Researcher: The binder covers a surface made of a greasy helical stretch and neighbouring polar loops on a PPOX class F420-dependent oxidoreductase from Actinomycetota.

The target is: MTAMSAIADEKYLQLTTFTRDGTPKQVPVWVVGMGDGTLGFTTALDTWKVKRIRHTPGVELVPSNARGVPKDGATPVEGTAEVVTGSRYEEILSRVKAKYGWQVGVVRFIAKLRRQEAVNCAVVVTLDS

The starting minibinder is: SEEKMKKLKKLIKDFLENPSEDSPEINEFFQQIEELMPNGEPKLIEEAFKEVYGEMKDLEKEQ

Folding the sequences together gives this model.
Amino acid sequence: MTAMSAIADEKYLQLTTFTRDGTPKQVPVWVVGMGDGTLGFTTALDTWKVKRIRHTPGVELVPSNARGVPKDGATPVEGTAEVVTGSRYEEILSRVKAKYGWQVGVVRFIAKLRRQEAVNCAVVVTLDS
Amino acid sequence: SEEKMKKLKKLIKDFLENPSEDSPEINEFFQQIEELMPNGEPKLIEEAFKEVYGEMKDLEKEQ
């Protein structure tokens, strides 16, 4: 079993992205395995994590709880992130919907209520092993 | 049951009165719902959301 298989089964990962000067920024993400050894998650295009990935594609992932706090004993895994749109985004979104189910619908409903429907994208992470 | 639905509506109301777009808060909210509704009843959850939201919008119109 590879590290990719175990990490792809986690409900939440802490994603670490970096500012240009190397400052880590951490958020929880909903992750899916892509079946080819990569991971995917969806996010709004107009976010700081996307901006950071575009200039600094090196990222870290670690299994976490819902709040994004790493699980005891978990070791971060390094990877390279790529922002994707179009059909690649739709494939990742489909996998996210399959894994997270009704939660995707609620998030979209809340965004509609707040009139904060954003343009979405996805991120593909290729792990360094 | 009726008690579970009452608790579900209270959770939704508390969240919607102080909504957060931050992923940690919404994930915790989802965990609270899953603990209350372990069988995954998405239609009931959706109906509860619509009911609470409608009540909140009616109150806003009277202010």

How do they meet?

Modeller: The binder's second helix lies against target Pro28 and loop residues Lys11, Tyr12, Trp30, Ala66 and Arg67. All three binder helices touch the target's helical stretch from Trp102 to Arg114. Every structure and outcome here is a model's prediction, untested by experiment.

Researcher: Call the best design so far the incumbent, and build each mutant on it. Suppose E21L were present. Would the binder become poorer?

Modeller: No, it is predicted to improve. Binder Glu21, in a loop, forms a salt bridge with target Arg114 and a hydrogen bond to Gln116. Leucine gives these up to pack against target Val107, Ile110 and Ala111. Covering that greasy patch is probably worth more than the polar links. E21L is kept.

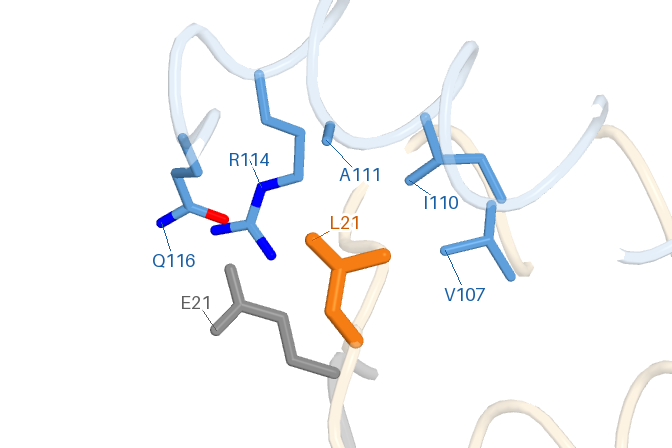
E21L near target Val107, Ile110, Ala111, Arg114 and Gln116, with the old side chain gray, the new one orange and target residues blue. Each close-up shows one of several predicted models, with close polar atoms joined by dashes; the text counts only contacts that most of the models share.

Researcher: Should I prioritize E46F when choosing binders to make?

Modeller: Yes, predicted binding rises. Glu46, on the binder's third helix, has no lasting target contact, whereas phenylalanine reaches target Trp102 and Gly105. Glycine has no side chain, which plausibly leaves room for a ring to lie against the helix. E46F is carried forward.

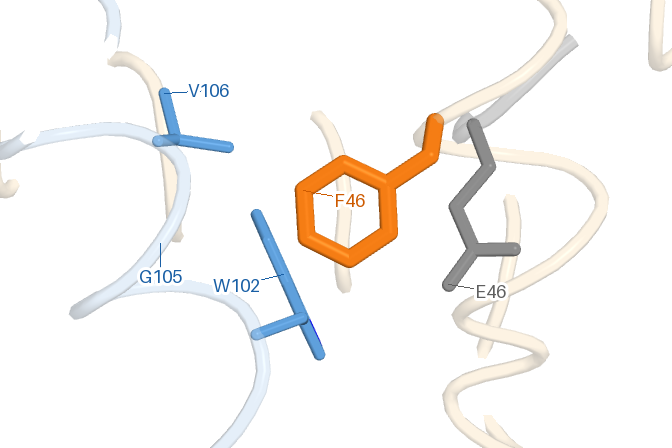
E46F beside target Trp102, Gly105 and Val106.

Researcher: What affinity change is expected for I26L/E28R?

Modeller: A predicted decrease, so the incumbent stays. Both sit on the binder's second helix. Leu26 rests on target Val107, which isoleucine only grazes. Arg28, however, replaces a salt bridge to target Arg67 with a nearby like charge. Repulsion is the likely problem, though neither substitution appears alone.

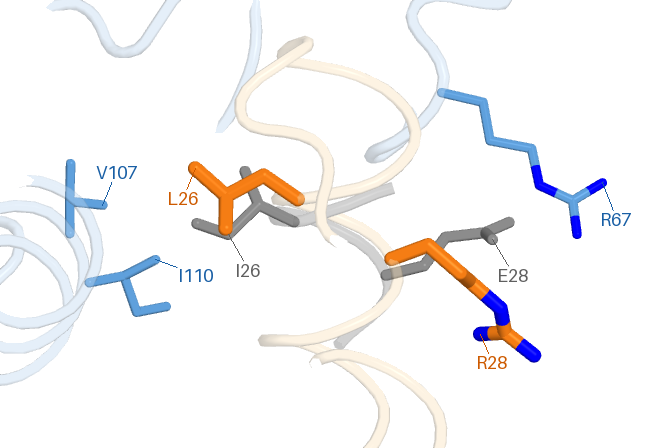
I26L/E28R with target Arg67, Val107 and Ile110.

Researcher: Which binds more tightly, E28D/E34R or the incumbent?

Modeller: The incumbent, by prediction. Binder Asp28 preserves the salt bridge to target Arg67. Further along that helix, Glu34 pairs with target Lys11 and hydrogen-bonds to Gln103. Arg34 hydrogen-bonds to target Gln103 and Tyr12 but brings positive charge against Lys11. I suspect that reversal, without being able to clear the shorter aspartate.

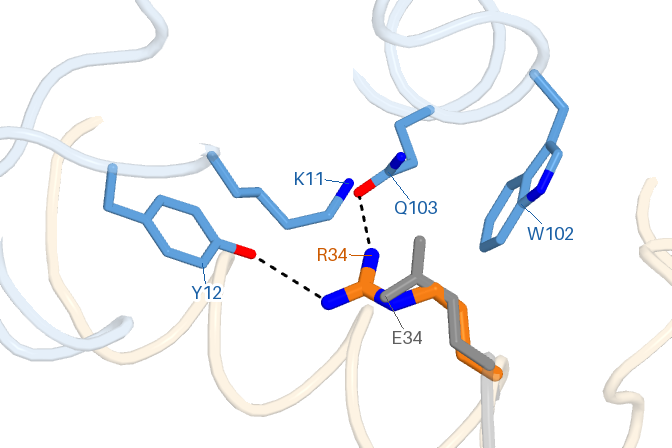
E34R among target Lys11, Tyr12, Trp102 and Gln103.

Researcher: Does N27E cost us any binding?

Modeller: Yes, the predicted loss is large. Binder Asn27 nestles against target Tyr12 and Ala66, hydrogen-bonding to Trp30 and the Ala66 backbone. The mutant cannot be placed reliably, so its contacts are unknown. Glutamate is longer and, unlike an amide, cannot donate a hydrogen bond, which may make it a poor fit. Asn27 stays.

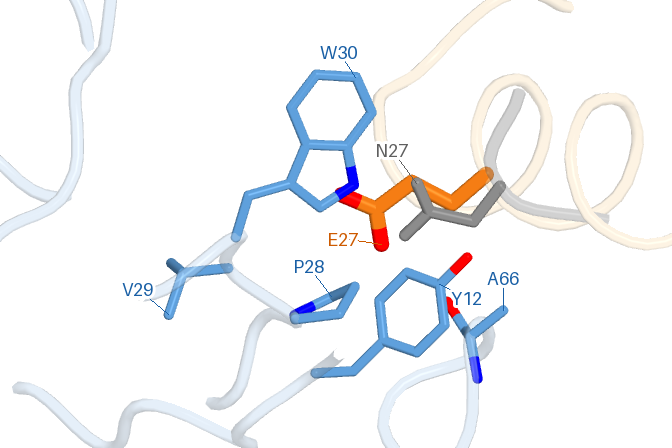
N27E near target Tyr12, Pro28, Trp30 and Ala66.

Researcher: With Q31E, would we have a poorer binder?

Modeller: No, a better one in the model. Gln31, on the binder's second helix, merely brushes target Ala66. Glutamate forms a salt bridge with target Lys11 and both packs against and hydrogen-bonds to Tyr12. With size almost unchanged, the charge probably explains the gain. This mutant becomes the incumbent.

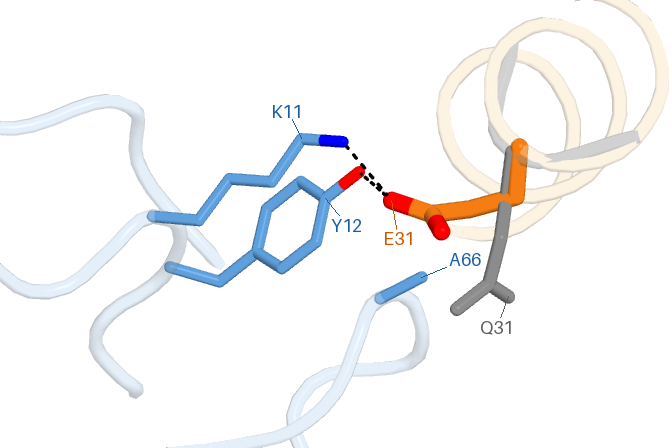
Q31E beside target Lys11, Tyr12 and Ala66.

Researcher: Does E28K/F46L deserve priority?

Modeller: No, computed binding falls, and we drop it. Binder Lys28 loses the salt bridge to target Arg67 and scarcely reaches Ala66. Binder Phe46 lies on target Gly105 and Val106 in the incumbent, while the smaller leucine only skims Trp102 and Val106. Either loss could be responsible.

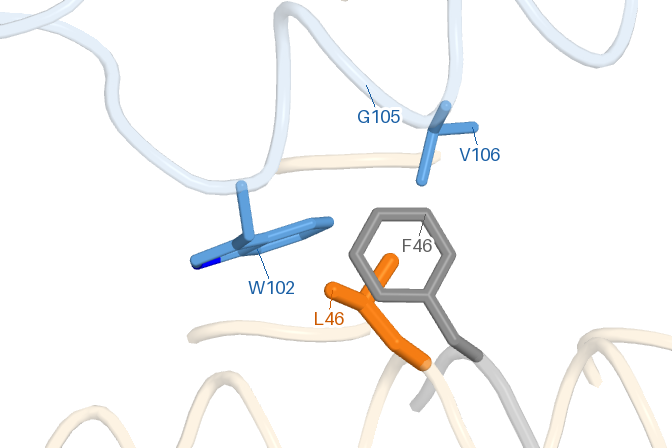
F46L with target Trp102, Gly105 and Val106.

Researcher: How is affinity expected to change with L21K?

Modeller: It is predicted to decrease. Binder Leu21 covers target Ile110 and Ala111, but lysine finds no steady partner. Binder Pro19 also leaves target Arg114, and binder Ser23 leaves target Pro28. A charged tip seems ill suited to the greasy patch, so leucine remains.

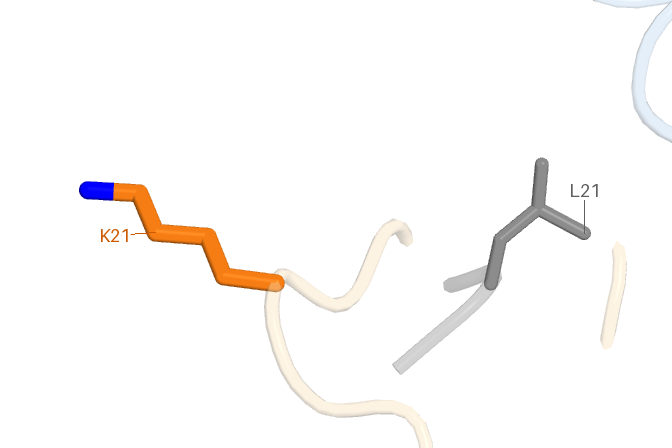
L21K, with the old binder laid onto the new pose and no target residue close enough to draw.

Researcher: Compare I26R/I45V with the incumbent. Which binds more tightly?

Modeller: The incumbent, by a wide predicted margin. Binder Arg26 packs against target Trp30 and Val107, more than isoleucine does, but presumably pays for bringing charge into a nonpolar site. On the third helix, shortening Ile45 to valine loosens its hold on target Trp102. New hydrogen bonds from the binder's backbone to target Arg114 do not rescue the pair.

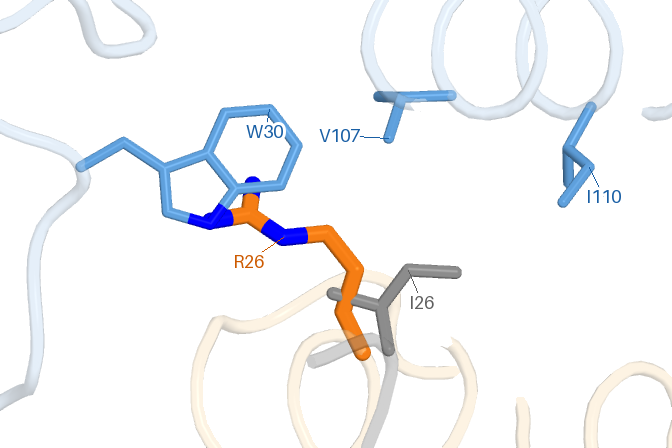
I26R near target Trp30, Val107 and Ile110.

Researcher: Is there a binding cost to E31R?

Modeller: Yes, the model loses binding. Binder Glu31 engages target Lys11 and Tyr12, whereas arginine settles against nothing. That fits a site where the lysine favors an opposite charge. We retain Glu31.

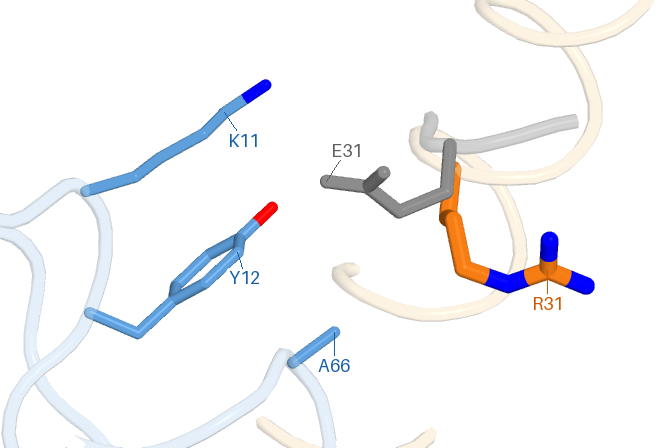
E31R with target Lys11, Tyr12 and Ala66.

Researcher: Suppose we had F30Y. Would binding suffer?

Modeller: Yes, severely, according to the prediction. Phe30, on the binder's second helix, is surrounded by target Trp30, Trp102, Gln103, Val106 and Val107. Tyrosine keeps those neighbours and adds a hydrogen bond to the Gln103 backbone, so the contacts alone do not explain the drop. Perhaps burying the hydroxyl costs more than the bond repays. Phe30 stays.

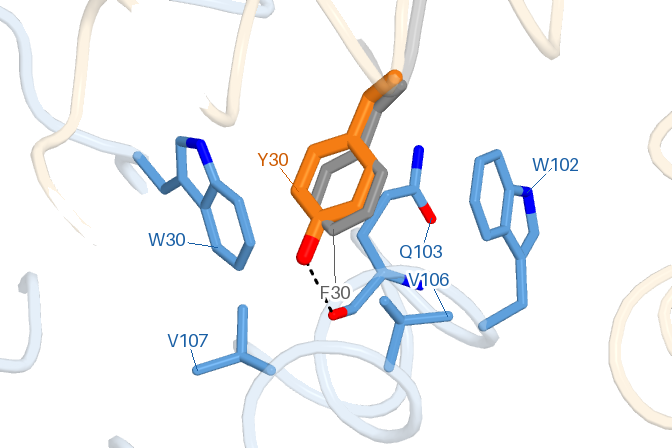
F30Y among target Trp30, Trp102, Gln103, Val106 and Val107.

Researcher: Should S20P/E31N be a priority?

Modeller: No, predicted binding falls sharply. Binder Asn31 hydrogen-bonds to target Lys11 and Tyr12 but cannot form the salt bridge. Binder loop position 20 hardly touches target Arg114 as either residue, yet neighbouring Leu21 comes away from target Ile110 and Ala111, and binder Ser23 from target Pro28. Proline may reshape the loop, but the two effects cannot be separated.

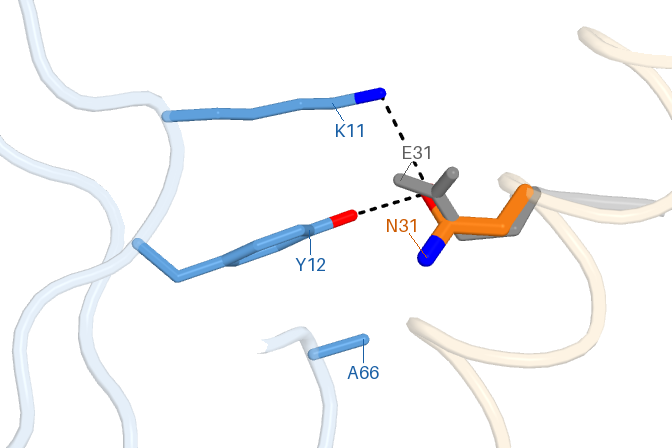
E31N beside target Lys11, Tyr12 and Ala66.

Researcher: What is the expected affinity change for L21M?

Modeller: A modelled decrease, so Leu21 stays in the binder. Methionine still touches target Ile110 but misses Ala111. Being hydrophobic is apparently not enough, and leucine's branched shape may fit the patch better.

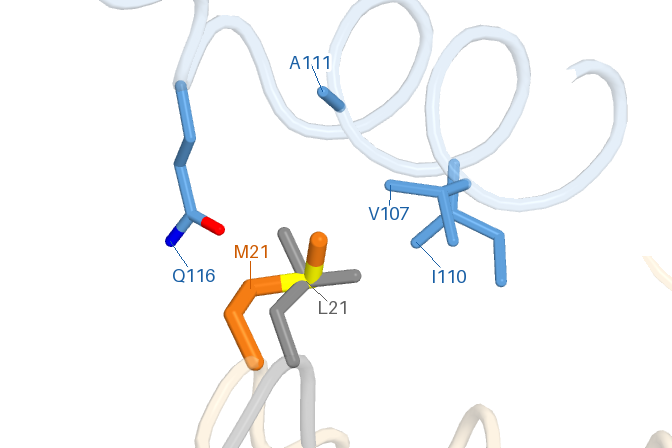
L21M near target Val107, Ile110, Ala111 and Gln116.

Researcher: Between F15H/L16H and the incumbent, which is tighter?

Modeller: The prediction favors the incumbent. On the binder's first helix, Phe15 packs against target Ile110 and Leu16 grazes it. Both histidines leave it and only brush target Arg114. Binder Ser23 and Pro42 also lose their contacts with target Pro28 and Trp102, respectively. Polar rings are probably poor cover for an isoleucine.

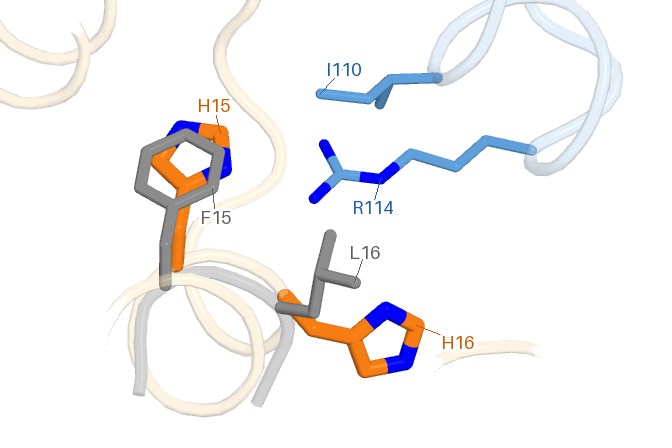
F15H/L16H with target Ile110 and Arg114.

Researcher: Do we lose anything with N27Y/I45Y?

Modeller: Yes, a great deal of predicted binding. The incumbent has Asn27 hydrogen-bonded to target Trp30 and Ala66, and Ile45 against target Trp102. The mutant has no dependable binding geometry. Crowding at binder position 27 would fit the N27E result, but Tyr45 may contribute too.

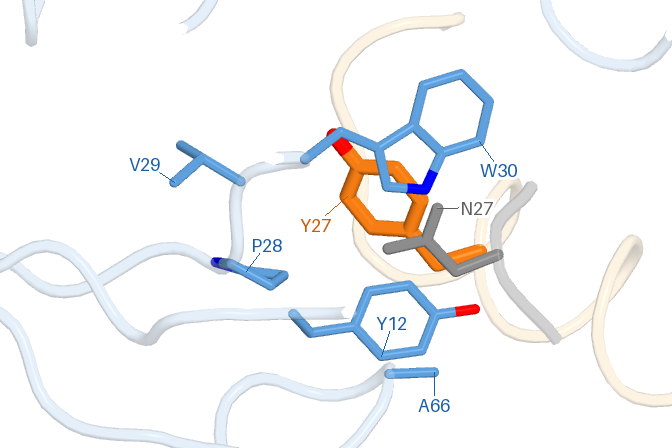
N27Y near target Tyr12, Pro28, Trp30 and Ala66.

Researcher: Would F15M/I45F make the binder poorer?

Modeller: Yes, it is predicted to, so neither is kept. Binder Met15 still meets target Ile110, and its backbone hydrogen-bonds to Arg114. Binder Phe45 touches target Val106 as well as Trp102. However, binder Phe30, Phe46 and Phe49 lose contact with target Trp102, Gly105 and Val106, respectively. The added ring may displace well-seated neighbours, although methionine's share is unknown.

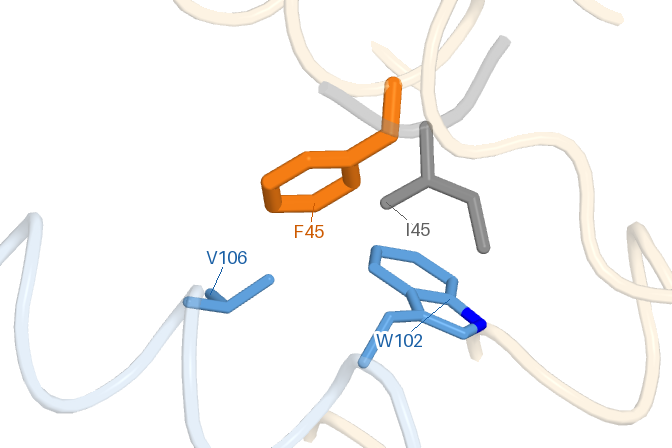
I45F beside target Trp102 and Val106.

Researcher: Should I prioritize S23Q/F49L?

Modeller: Yes, computed binding rises, and both are carried forward. Gln23, on the binder's second helix, contacts target Pro28 as serine does. Leu49, on the third, keeps phenylalanine's target partners, Val106, Phe109 and Ile110. Elsewhere, binder Leu16 gains target Ile110, binder Phe46 gains target Phe109, and the binder's Asn18 backbone hydrogen-bonds to target Arg114, while binder Pro19, Leu21 and Ile33 lose contacts. The interface may settle better, but the contacts give no clear cause.

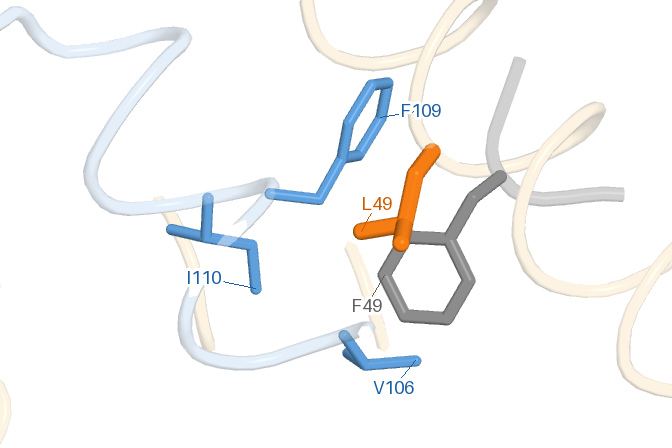
F49L with target Val106, Phe109 and Ile110.

Researcher: What change in affinity is expected from I26F/G40V?

Modeller: A predicted increase, and both are kept. Binder Ile26 now rests on target Trp30, whereas phenylalanine packs against Val107 and Ile110. In the loop before the binder's third helix, Gly40 has no steady contact, but valine reaches target Trp102, which binder Ile33 also regains. Both substitutions plausibly bury more greasy surface, and neither can be credited alone.

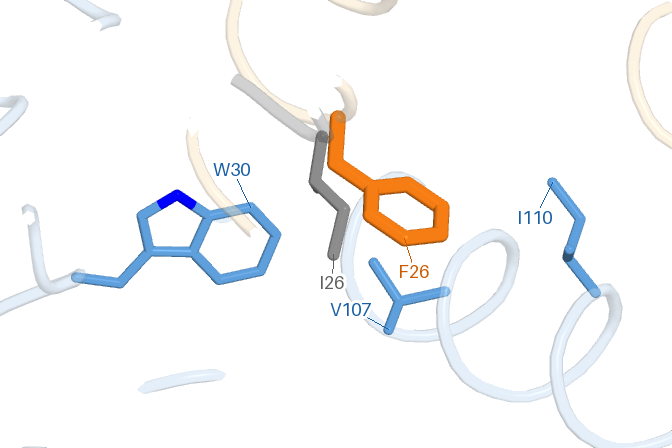
I26F near target Trp30, Val107 and Ile110.

Researcher: Which design is best overall?

Modeller: The one carrying E21L/S23Q/I26F/Q31E/G40V/E46F/F49L. It is predicted to bind far better than the start, with a confidently modelled interface.

Its sequence is: SEEKMKKLKKLIKDFLENPSLDQPEFNEFFEQIEELMPNVEPKLIFEALKEVYGEMKDLEKEQ

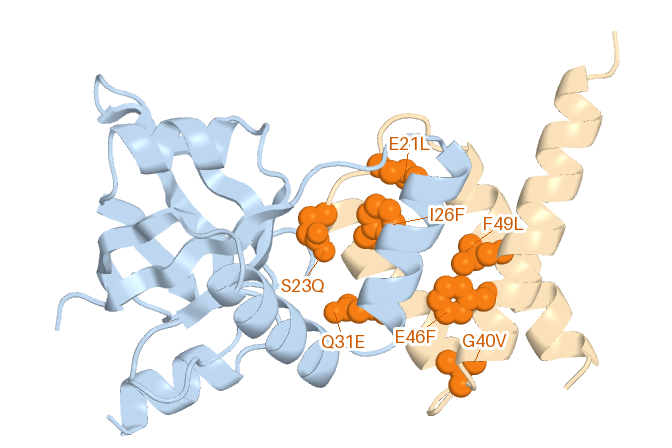
The final complex, with the target pale blue, the binder pale orange and side chains that differ from the start as orange spheres.

Researcher: So what does this target want from a binder?

Modeller: The predictions favor nonpolar cover for its helical stretch. Binder Phe30 sits at the centre, with Ile33, Val40, Pro42 and Ile45 around target Trp102. Binder Phe46 and Leu49 cover target Val106 and Phe109, and binder Phe15, Leu16 and Phe26 meet target Ile110. Leucine is the favored residue tried at binder position 21, although it finally rests against target Arg114.

At the target's loops, the predictions favor a small amide at binder position 27 and acids at 28, 31 and 34, facing target Arg67 and Lys11. They argue against positive charge at those acidic positions, charged or polar groups on the greasy patch, a hydroxyl on binder Phe30 and larger replacements for binder Asn27. Some of this rests on paired substitutions, and extra contacts alone do not guarantee better predicted binding.